# Design review: a nanobody against the head decoration protein

The target is the head decoration protein from Eubacteriales.

Target sequence: MKVEKGKLIKESLNILASEKFTAFTYTVPASKGEMVEGRKIVKAGTILPENDATAKGVLLDDVDVTNGDNLGALIEQGFILKDRLPIAPATEAITALKQITFK

Starting nanobody, the first reference: QVQLVESGGGLVQAGGSLRLSCAASGSTISDLFVGWYRQAPGKQRELVAAINSQGRTDYADSVKGRFTLSRDNAKNTVYLQMNSLKPEDTAVYYCNVYYGRAYWGQGTQVTVSS

Predicted complex (target, then binder):
Amino acid sequence: MKVEKGKLIKESLNILASEKFTAFTYTVPASKGEMVEGRKIVKAGTILPENDATAKGVLLDDVDVTNGDNLGALIEQGFILKDRLPIAPATEAITALKQITFK
Amino acid sequence: QVQLVESGGGLVQAGGSLRLSCAASGSTISDLFVGWYRQAPGKQRELVAAINSQGRTDYADSVKGRFTLSRDNAKNTVYLQMNSLKPEDTAVYYCNVYYGRAYWGQGTQVTVSS
Repeated sequence: MKVEKGKLIKESLNILASEKFTAFTYTVPASKGEMVEGRKIVKAGTILPENDATAKGVLLDDVDVTNGDNLGALIEQGFILKDRLPIAPATEAITALKQITFK
Repeated sequence: QVQLVESGGGLVQAGGSLRLSCAASGSTISDLFVGWYRQAPGKQRELVAAINSQGRTDYADSVKGRFTLSRDNAKNTVYLQMNSLKPEDTAVYYCNVYYGRAYWGQGTQVTVSS
């Protein structure tokens, strides 16, 4: 069993249809976070910077932004299960994310 | 079910080097996304290095040129070579693999003294 820091740590929802993907590092803004049990979290599957024509990728893992902006990984290429995202991808975001197949 | 075991942490003087290992069992990780994260006390966990399924590596700006991620497929292990270490690199380092879900190791402490 893995060592856990507290029983309140929430596992990320697996949004990938395939383990083959590419991603790049991205500074995740604290303004995108929501409060989850005393922490401010940007959930895995969030489309950034916005869920619109400016989209650059899909956040791979939850990012804790309680203390400000923080580094994360944005999926730029791969296969994503759209039904597992916290918010459905907008048509404009799907069009912008040309290397992602939403299934 | 993938299990990850990190090792190679320790106490080192500023300017020194450490090599972290992330050994996997339960599944082959040779063509999976593997990330190295770190978390310092009172700070958020941050991604510092990653290797994708095609072998491309990416690094946070704070570690570029100093940290090198590599993979040894025969040993089912990913390494993080950390050179020119600074006190601000002090943290617990975790490896992470995405295979149907996220898998994390237990972490290894790196302490860099001035």

Every structure and binding outcome described here is computed by a model; none has been measured in an experiment.

## D31G + L32N

Both changes sit in CDR1. In the reference, the binder's Asp31 forms a salt bridge with the target's Lys20, while Leu32 makes only slight contact with the target's Glu19. The candidate removes the charged side chain at 31 and puts a polar amide at 32.

Against the running best, the D31G + L32N variant is predicted to tie on affinity, so the reference stays. The salt bridge is gone: Gly31 just grazes the target's Phe21, and Asn32 touches Glu19 as lightly as Leu32 did. The modelled pose shifts, and the side chain of the binder's Gln44 gains a hydrogen bond to the backbone of the target's Asp64. That new bond may offset the lost charge pair.

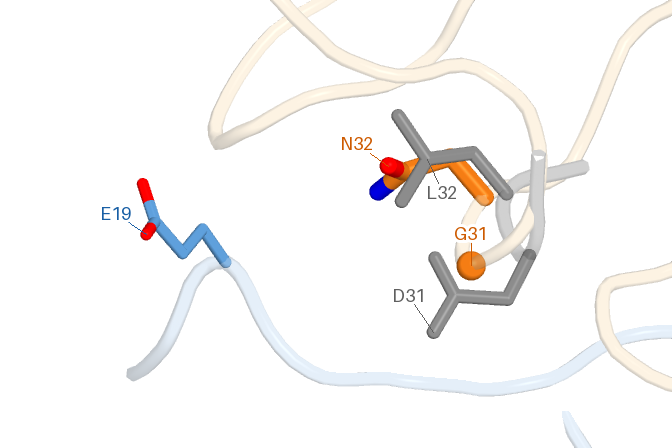
D31G and L32N near the target's Glu19, with the old binder laid onto the new pose; the old side chains are gray, the new ones orange and the target's residues blue. Only one of the repeated predictions is pictured each time, with dashes for its possible hydrogen bonds; the description keeps to bonds found in a majority of the models.

## L32W + R101F

Leu32 again has its slight contact with the target's Glu19. In CDR3, the binder's Arg101 forms a salt bridge with the target's Glu11. This candidate places large aromatic side chains at both positions.

Our model suggests that L32W + R101F hinders recognition of the target, and the reference is kept. The model does not settle on a reliable pose, so no new contacts can be read. A likely factor is that Phe101 has no charge with which to answer Glu11, though the share due to Trp32 is unknown.

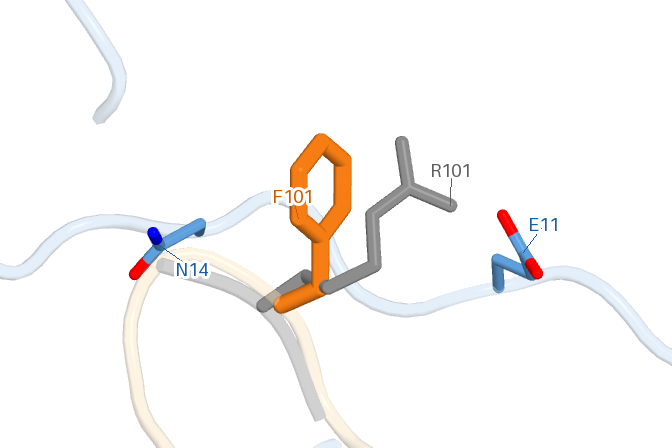
R101F beside the target's Glu11 and Asn14, with the variant laid onto the earlier design's pose.

## D58M + Y59T

These neighbors lie in CDR2, and neither Asp58 nor Tyr59 has a lasting contact with the target in the reference. The candidate swaps an acid for a greasy, flexible side chain and a tyrosine for a small threonine.

In the D58M + Y59T variant, the binder's hold on the target is predicted to be weaker, and the reference does not change. The placement of the complex is uncertain in the model. Since the old residues touched nothing steadily, the contacts do not explain the loss.

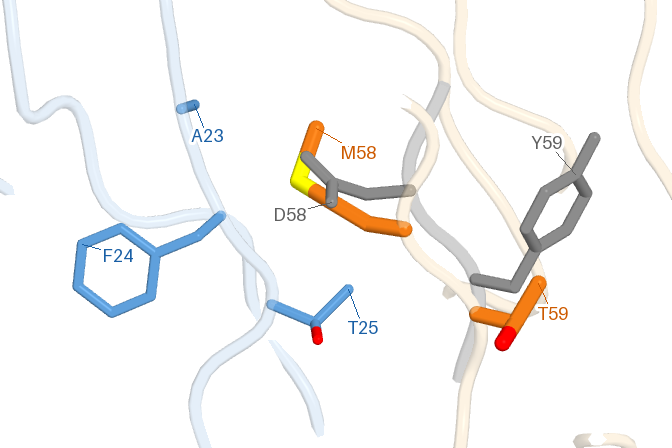
D58M and Y59T near the target's Ala23, Phe24 and Thr25.

## D31R + Y98W + G100L

Asp31 holds its salt bridge with the target's Lys20. In CDR3, the binder's Tyr98 packs against the target's Leu16, Phe21 and Leu60 and hydrogen-bonds to Asp61, and Gly100 uses its backbone to hydrogen-bond to Asn14. The candidate reverses the charge at 31, enlarges the ring at 98 and adds a greasy side chain at 100.

Against the running best, the D31R + Y98W + G100L variant is predicted to tie on affinity; the reference stays in place. Arg31 has no steady partner, as expected when a positive charge faces Lys20. Trp98 loses the bond to Asp61 but packs on Asn14, Leu16, Phe21 and Leu60, while Leu100 keeps the backbone bond to Asn14. The broader ring may compensate for the lost polar contacts.

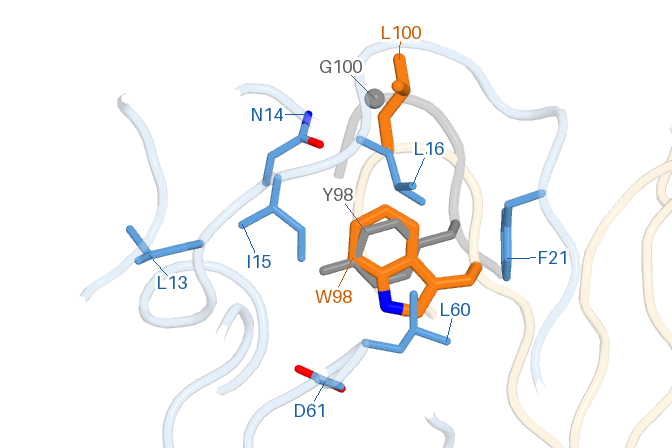
Y98W and G100L among the target's Asn14, Leu16, Phe21, Leu60 and Asp61.

## F33L + R56K + D58W

The binder's Phe33, in CDR1, packs against the target's Phe21, Ala23 and Leu60. In CDR2, Arg56 makes slight contact with the target's Phe24, and Asp58 has no lasting contact. The candidate trades the Phe33 ring for a smaller greasy side chain, keeps the positive charge at 56 and puts a bulky ring at 58.

Our model suggests that F33L + R56K + D58W hinders recognition of the target, so the reference is unchanged. No dependable pose emerges. Loss of the aromatic ring at 33 is a plausible contributor, but the three changes cannot be separated.

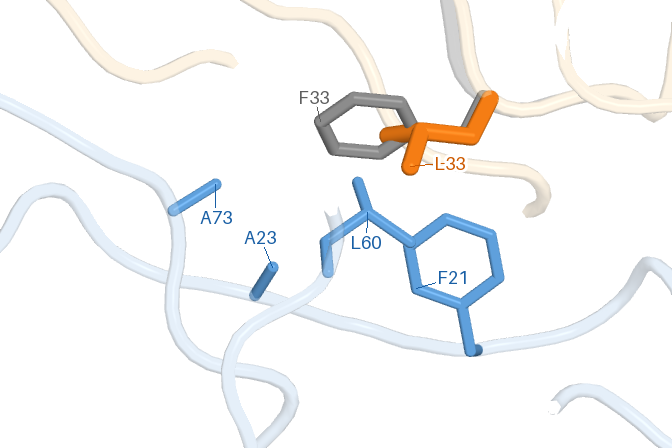
F33L near the target's Phe21, Ala23, Leu60 and Ala73, with the variant laid onto the earlier design's pose.

## D58F + Y98K

Asp58 still lacks a steady contact. Tyr98 combines packing on the target's Leu16, Phe21 and Leu60 with a hydrogen bond to Asp61. Here an aromatic ring replaces the acid at 58, and a flexible, positively charged chain replaces the ring at 98.

In the D58F + Y98K variant, the binder's hold on the target is predicted to be weaker, and the reference carries on. The modelled pose is unreliable. Lysine could in principle pair with Asp61, but its charge is poorly suited to the greasy surroundings of Leu16, Phe21 and Leu60, which may explain part of the loss.

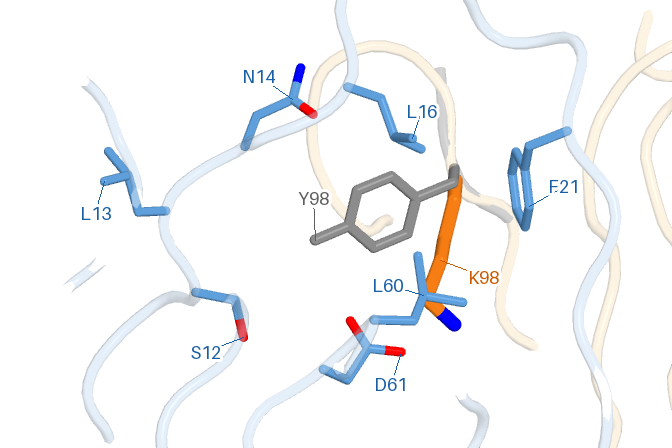
Y98K near the target's Leu16, Phe21, Leu60 and Asp61, with the variant laid onto the earlier design's pose.

## F33R + D58T + Y103E

Phe33 has its packing on the target's Phe21, Ala23 and Leu60. Asp58 and the CDR3 residue Tyr103 have no lasting contacts. The candidate introduces a positive charge at 33, a small polar side chain at 58 and a negative charge at 103.

Against the running best, the F33R + D58T + Y103E variant is predicted to lose on affinity, and the reference remains. The model offers no trustworthy arrangement of the new side chains. A charged arginine is a poor match for the greasy patch that Phe33 covered, though the other two changes may also contribute.

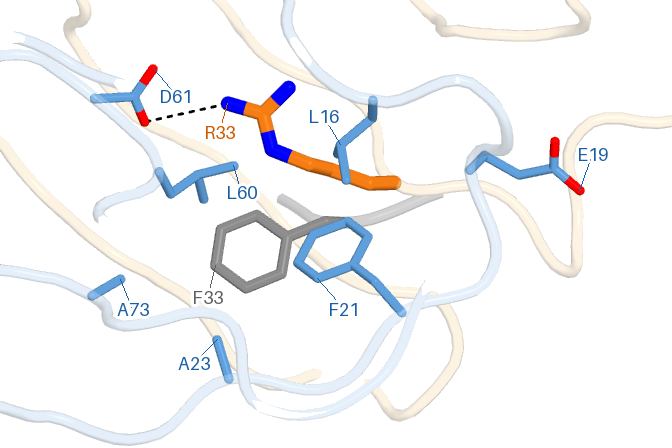
F33R near the target's Phe21, Ala23, Leu60 and Asp61.

## R56E + Y59F + G100A

Arg56 lightly touches the target's Phe24, Tyr59 has no steady contact, and Gly100 makes its backbone hydrogen bond to the target's Asn14. The candidate reverses the charge at 56, removes a hydroxyl at 59 and adds one methyl group at 100.

Our model suggests that R56E + Y59F + G100A hinders recognition of the target; the reference holds. The pose is not well defined. The contacts do not show which change is responsible, and bulk at 100 is not an obvious culprit, because the larger leucine there was part of a predicted tie.

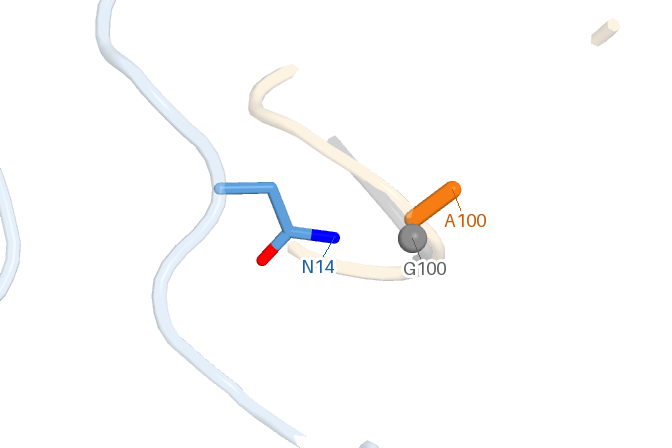
G100A beside the target's Asn14, with the variant laid onto the earlier design's pose.

## N52R + G100Q

Asn52, in CDR2, has no lasting contact in the reference, and Gly100 has its backbone bond to the target's Asn14. This candidate adds a long charged side chain at 52 and a long polar one at 100.

In the N52R + G100Q variant, the binder's hold on the target is predicted to be weaker, leaving the reference as it was. With the pose uncertain, the contacts give no clear reason, and the two changes cannot be told apart.

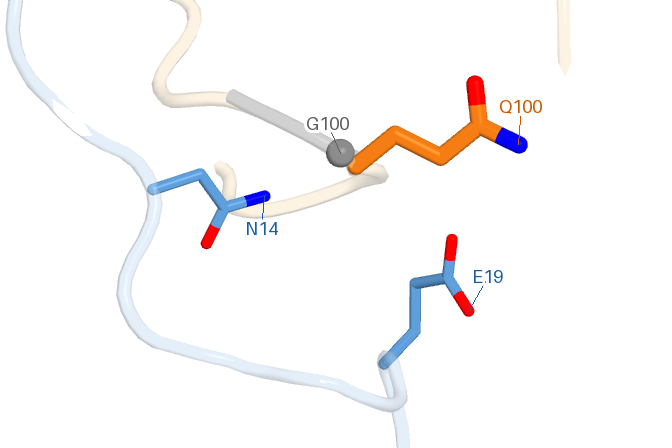
G100Q near the target's Asn14 and Glu19.

## F33N + D58P

Phe33 packs on the target's Phe21, Ala23 and Leu60, while Asp58 touches nothing steadily. The candidate places a small polar amide at 33 and a rigid proline at 58.

Against the running best, the F33N + D58P variant is predicted to lose on affinity, and the reference stands. The model cannot place the complex with confidence. Asparagine offers neither the ring nor the greasy surface of Phe33, a likely handicap, but proline may also disturb the loop.

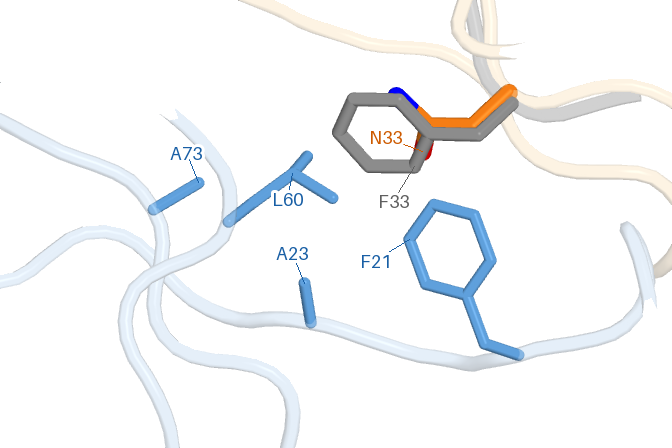
F33N near the target's Phe21, Ala23, Leu60 and Ala73, with the variant laid onto the earlier design's pose.

## F33V + S53N

Phe33 has the same three packing partners, and the CDR2 residue Ser53 makes slight contact with the target's Phe21. The candidate keeps position 33 greasy but without a ring, and lengthens the polar side chain at 53.

Our model suggests that F33V + S53N hinders recognition of the target, so the reference is retained. No firm pose results. Valine is smaller than phenylalanine and probably covers less of the patch; the effect of Asn53 is not isolated.

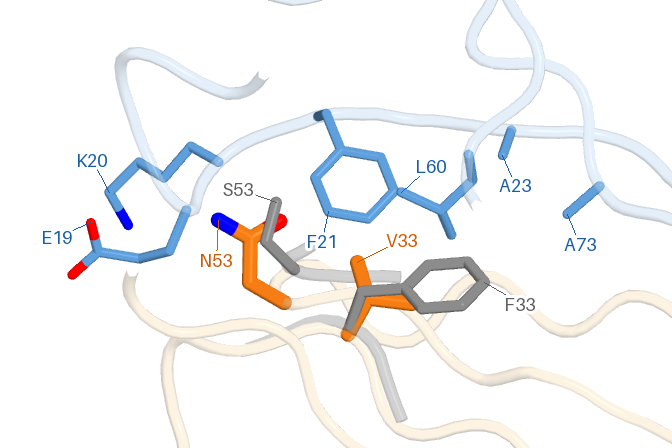
F33V and S53N near the target's Glu19, Phe21, Ala23 and Leu60, with the variant laid onto the earlier design's pose.

## F33I + Y98L

This candidate alters both aromatic residues that pack on the target's Phe21 and Leu60. Phe33 also reaches Ala23; Tyr98 also reaches Leu16 and hydrogen-bonds to Asp61. Both become branched, greasy side chains.

In the F33I + Y98L variant, the binder's hold on the target is predicted to be weaker, and the reference does not move. The predicted pose is again unsettled. Greasiness is preserved but both rings are lost, as is the Tyr98 hydroxyl, which suggests that greasiness alone is not enough here.

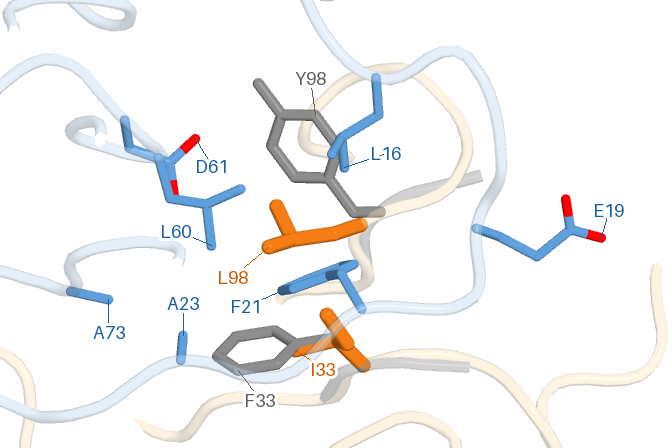
Y98L and F33I near the target's Leu16, Phe21, Ala23, Leu60 and Asp61, with the variant laid onto the earlier design's pose.

## T57I + Y99S

Thr57, in CDR2, has no steady contact. In CDR3, the binder's Tyr99 packs against the target's Glu19. The candidate makes 57 greasier and replaces the large ring at 99 with a small hydroxyl side chain.

Against the running best, the T57I + Y99S variant is predicted to win on affinity and becomes the new reference. Ile57 still touches nothing steadily, whereas Ser99 hydrogen-bonds to Glu19. A polar partner for that acid may help, although the contribution of Ile57 is not isolated.

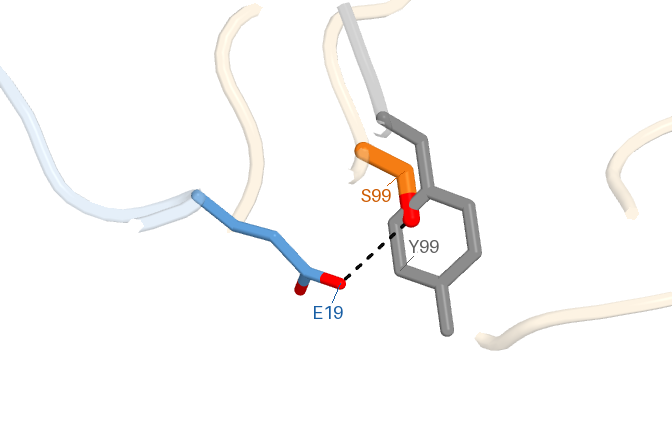
Y99S beside the target's Glu19.

## L32H + Y98W + G100R

In the new reference, Leu32 packs on the target's Glu19, Tyr98 packs on Leu16, Phe21 and Leu60, and Gly100 retains its backbone bond to Asn14. The candidate brings a polar ring to 32, a larger ring to 98 and a long positive side chain to 100.

Our model suggests that L32H + Y98W + G100R greatly enhances recognition of the target, and this design becomes the reference. His32 still packs on Glu19, Trp98 adds Asp61 to its packing partners, and Arg100 keeps the backbone bond while also packing on Glu19. The pose shifts: Phe33 now reaches the target's Ala73, and Gln44 gains a side-chain bond to the backbone of Thr66 and a backbone bond to Asn67. The wider contact probably matters, but no single change can be credited.

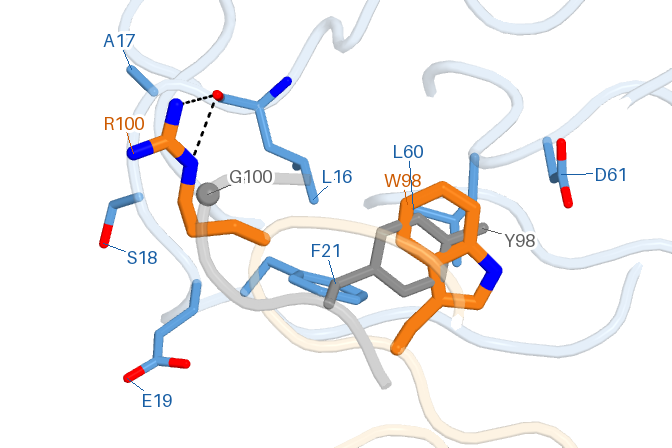
Y98W and G100R among the target's Leu16, Glu19, Phe21, Leu60 and Asp61.

## H32Y + R100L

His32 packs on the target's Glu19; Arg100 does the same while its backbone bonds to Asn14. The candidate puts a hydroxyl-bearing ring at 32 and exchanges charge for a greasy side chain at 100.

In the H32Y + R100L variant, the binder's hold on the target is predicted to be stronger, and it takes over as the reference. Tyr32 packs on Glu19 and also hydrogen-bonds to it. Leu100 keeps the backbone bond to Asn14 and packs on Leu16, Ser18 and Glu19. The added polar and greasy contacts plausibly work together, though their shares are unknown.

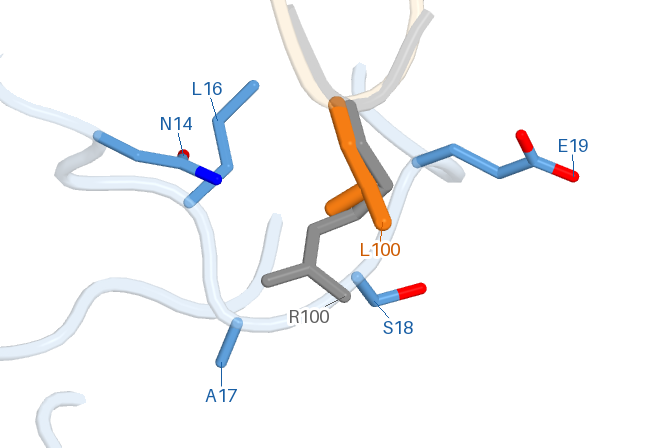
R100L near the target's Asn14, Leu16, Ser18 and Glu19.

## Y32L + Q54R + L100G

The reference has Tyr32 bonded to and packed on the target's Glu19, the CDR2 residue Gln54 packed on Thr22, and Leu100 spread over Leu16, Ser18 and Glu19 with its backbone bond to Asn14. The candidate restores the starting residues at 32 and 100 and puts a positive charge at 54.

Against the running best, the Y32L + Q54R + L100G variant is predicted to lose on affinity by a large margin; the reference remains. Leu32 and Arg54 have no steady contacts, and Gly100 only skims Asn14 and Glu19. The pose shifts, Trp98 packs on Phe21, and Gln44 loses its backbone bond to Asn67. The loss of contact at all three changed positions is a reasonable explanation.

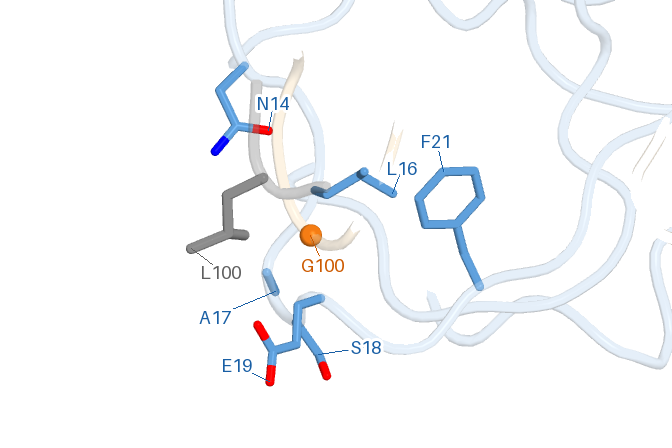
L100G near the target's Asn14, Leu16, Ser18 and Glu19.

## Y32S + F33N

Tyr32 both bonds to and packs on the target's Glu19. Beside it, Phe33 packs on Phe21, Ala23 and Ala73. The candidate replaces both rings with small polar side chains.

Our model suggests that Y32S + F33N severely hinders recognition of the target, and the reference is kept. Ser32 has no steady contact. The Asn33 side chain hydrogen-bonds to the backbone of Phe21, but Trp98 shifts onto Phe21, Ala23 and Ala73 and gives up Leu16 and Asp61. One new polar bond probably cannot replace the contact of two rings.

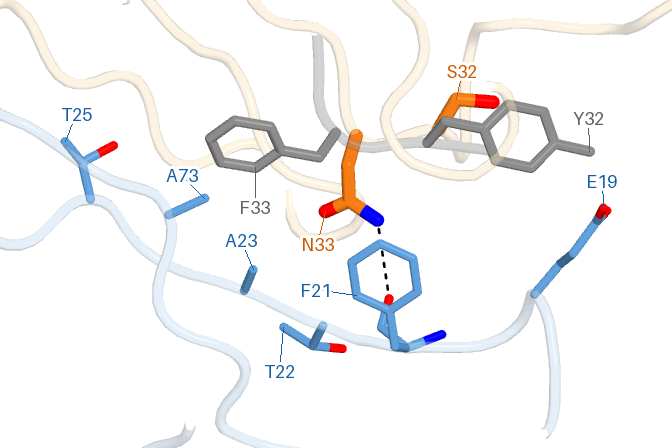
F33N and Y32S near the target's Glu19, Phe21, Ala23 and Ala73.

## Y32L + N52D + L100G

Tyr32 and Leu100 have their contacts around the target's Glu19, and the Asn52 side chain hydrogen-bonds to the backbone of Ala23. The candidate again restores Leu32 and Gly100, this time with an acid at 52.

In the Y32L + N52D + L100G variant, the binder's hold on the target is predicted to be weaker, and the reference stands. Leu32 packs on Glu19 without the hydrogen bond, and Gly100 keeps only its backbone bond to Asn14. Asp52 preserves the bond to Ala23 and packs on Thr22. In a shifted pose, Asp31 packs on Lys20, Phe33 on Leu60, and the Gln44 side chain bonds to the backbone of Asp64, while Gln44 loses Val65 and its bond to Thr66. The reduced contact at 32 and 100 is a likely cause.

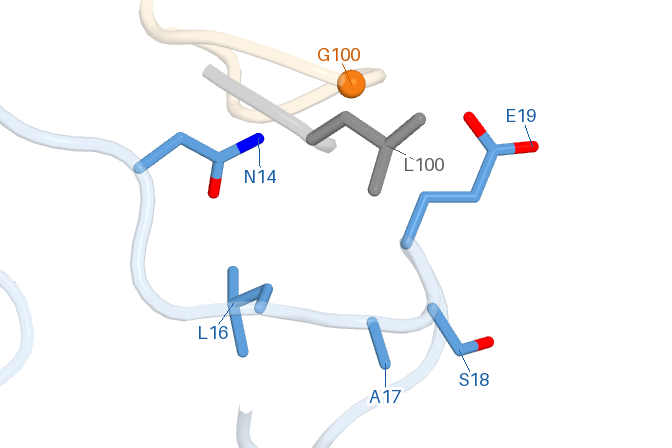
L100G near the target's Asn14, Leu16, Ser18 and Glu19.

## The best design

The overall best is the H32Y + R100L design. Relative to the start it carries L32Y, T57I, Y98W, Y99S and G100L, and it is predicted to bind far better.

Final sequence: QVQLVESGGGLVQAGGSLRLSCAASGSTISDYFVGWYRQAPGKQRELVAAINSQGRIDYADSVKGRFTLSRDNAKNTVYLQMNSLKPEDTAVYYCNVWSLRAYWGQGTQVTVSS

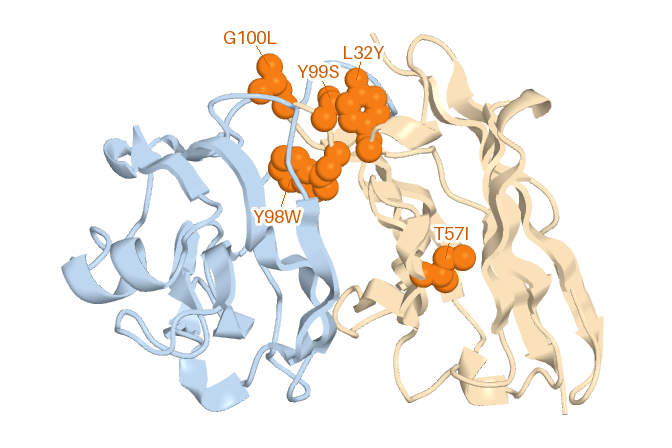
The whole final complex, with the target pale blue, the binder pale orange and the side chains that differ from the start shown as orange spheres.

## What this target wants from a binder

The predictions favor an aromatic center made by binder positions 33 and 98. Phe33 covers the target's Phe21, Ala23 and Ala73; Leu, Ile, Val, Asn and Arg all appear in losing candidates, always with other changes. At 98, Trp covers Leu16, Leu60 and Asp61 in the best design. It appears in a tie and in a large gain, whereas Lys and Leu appear only in losses.

Around the target's Glu19, the favored pair is Tyr32, which combines a ring with a hydrogen bond, and Leu100, which adds greasy contact while its backbone holds Asn14. Both candidates that return these positions to Leu and Gly together lose. Ser99 arrived with a gain, but its share is uncertain.

Along CDR2, polar side chains suit the target's strand: in the best design, Asn52 and Ser53 bond to the backbones of Ala23 and Phe21, Gln54 packs on Thr22, and Asp58 bonds to Thr25. Every replacement tried at 58 came in a losing combination, so keeping Asp58 is the cautious choice. In the framework, Gln44 and Leu47 carry much of the contact with the target's Asp64 to Gly72 stretch and were never varied, so they are best left alone.

The salt bridge from Asp31 to Lys20 looks less essential, since two candidates without it tied. What to avoid, on these predictions, is putting charge or small polar groups in the aromatic center, or stripping side-chain contact from around Glu19.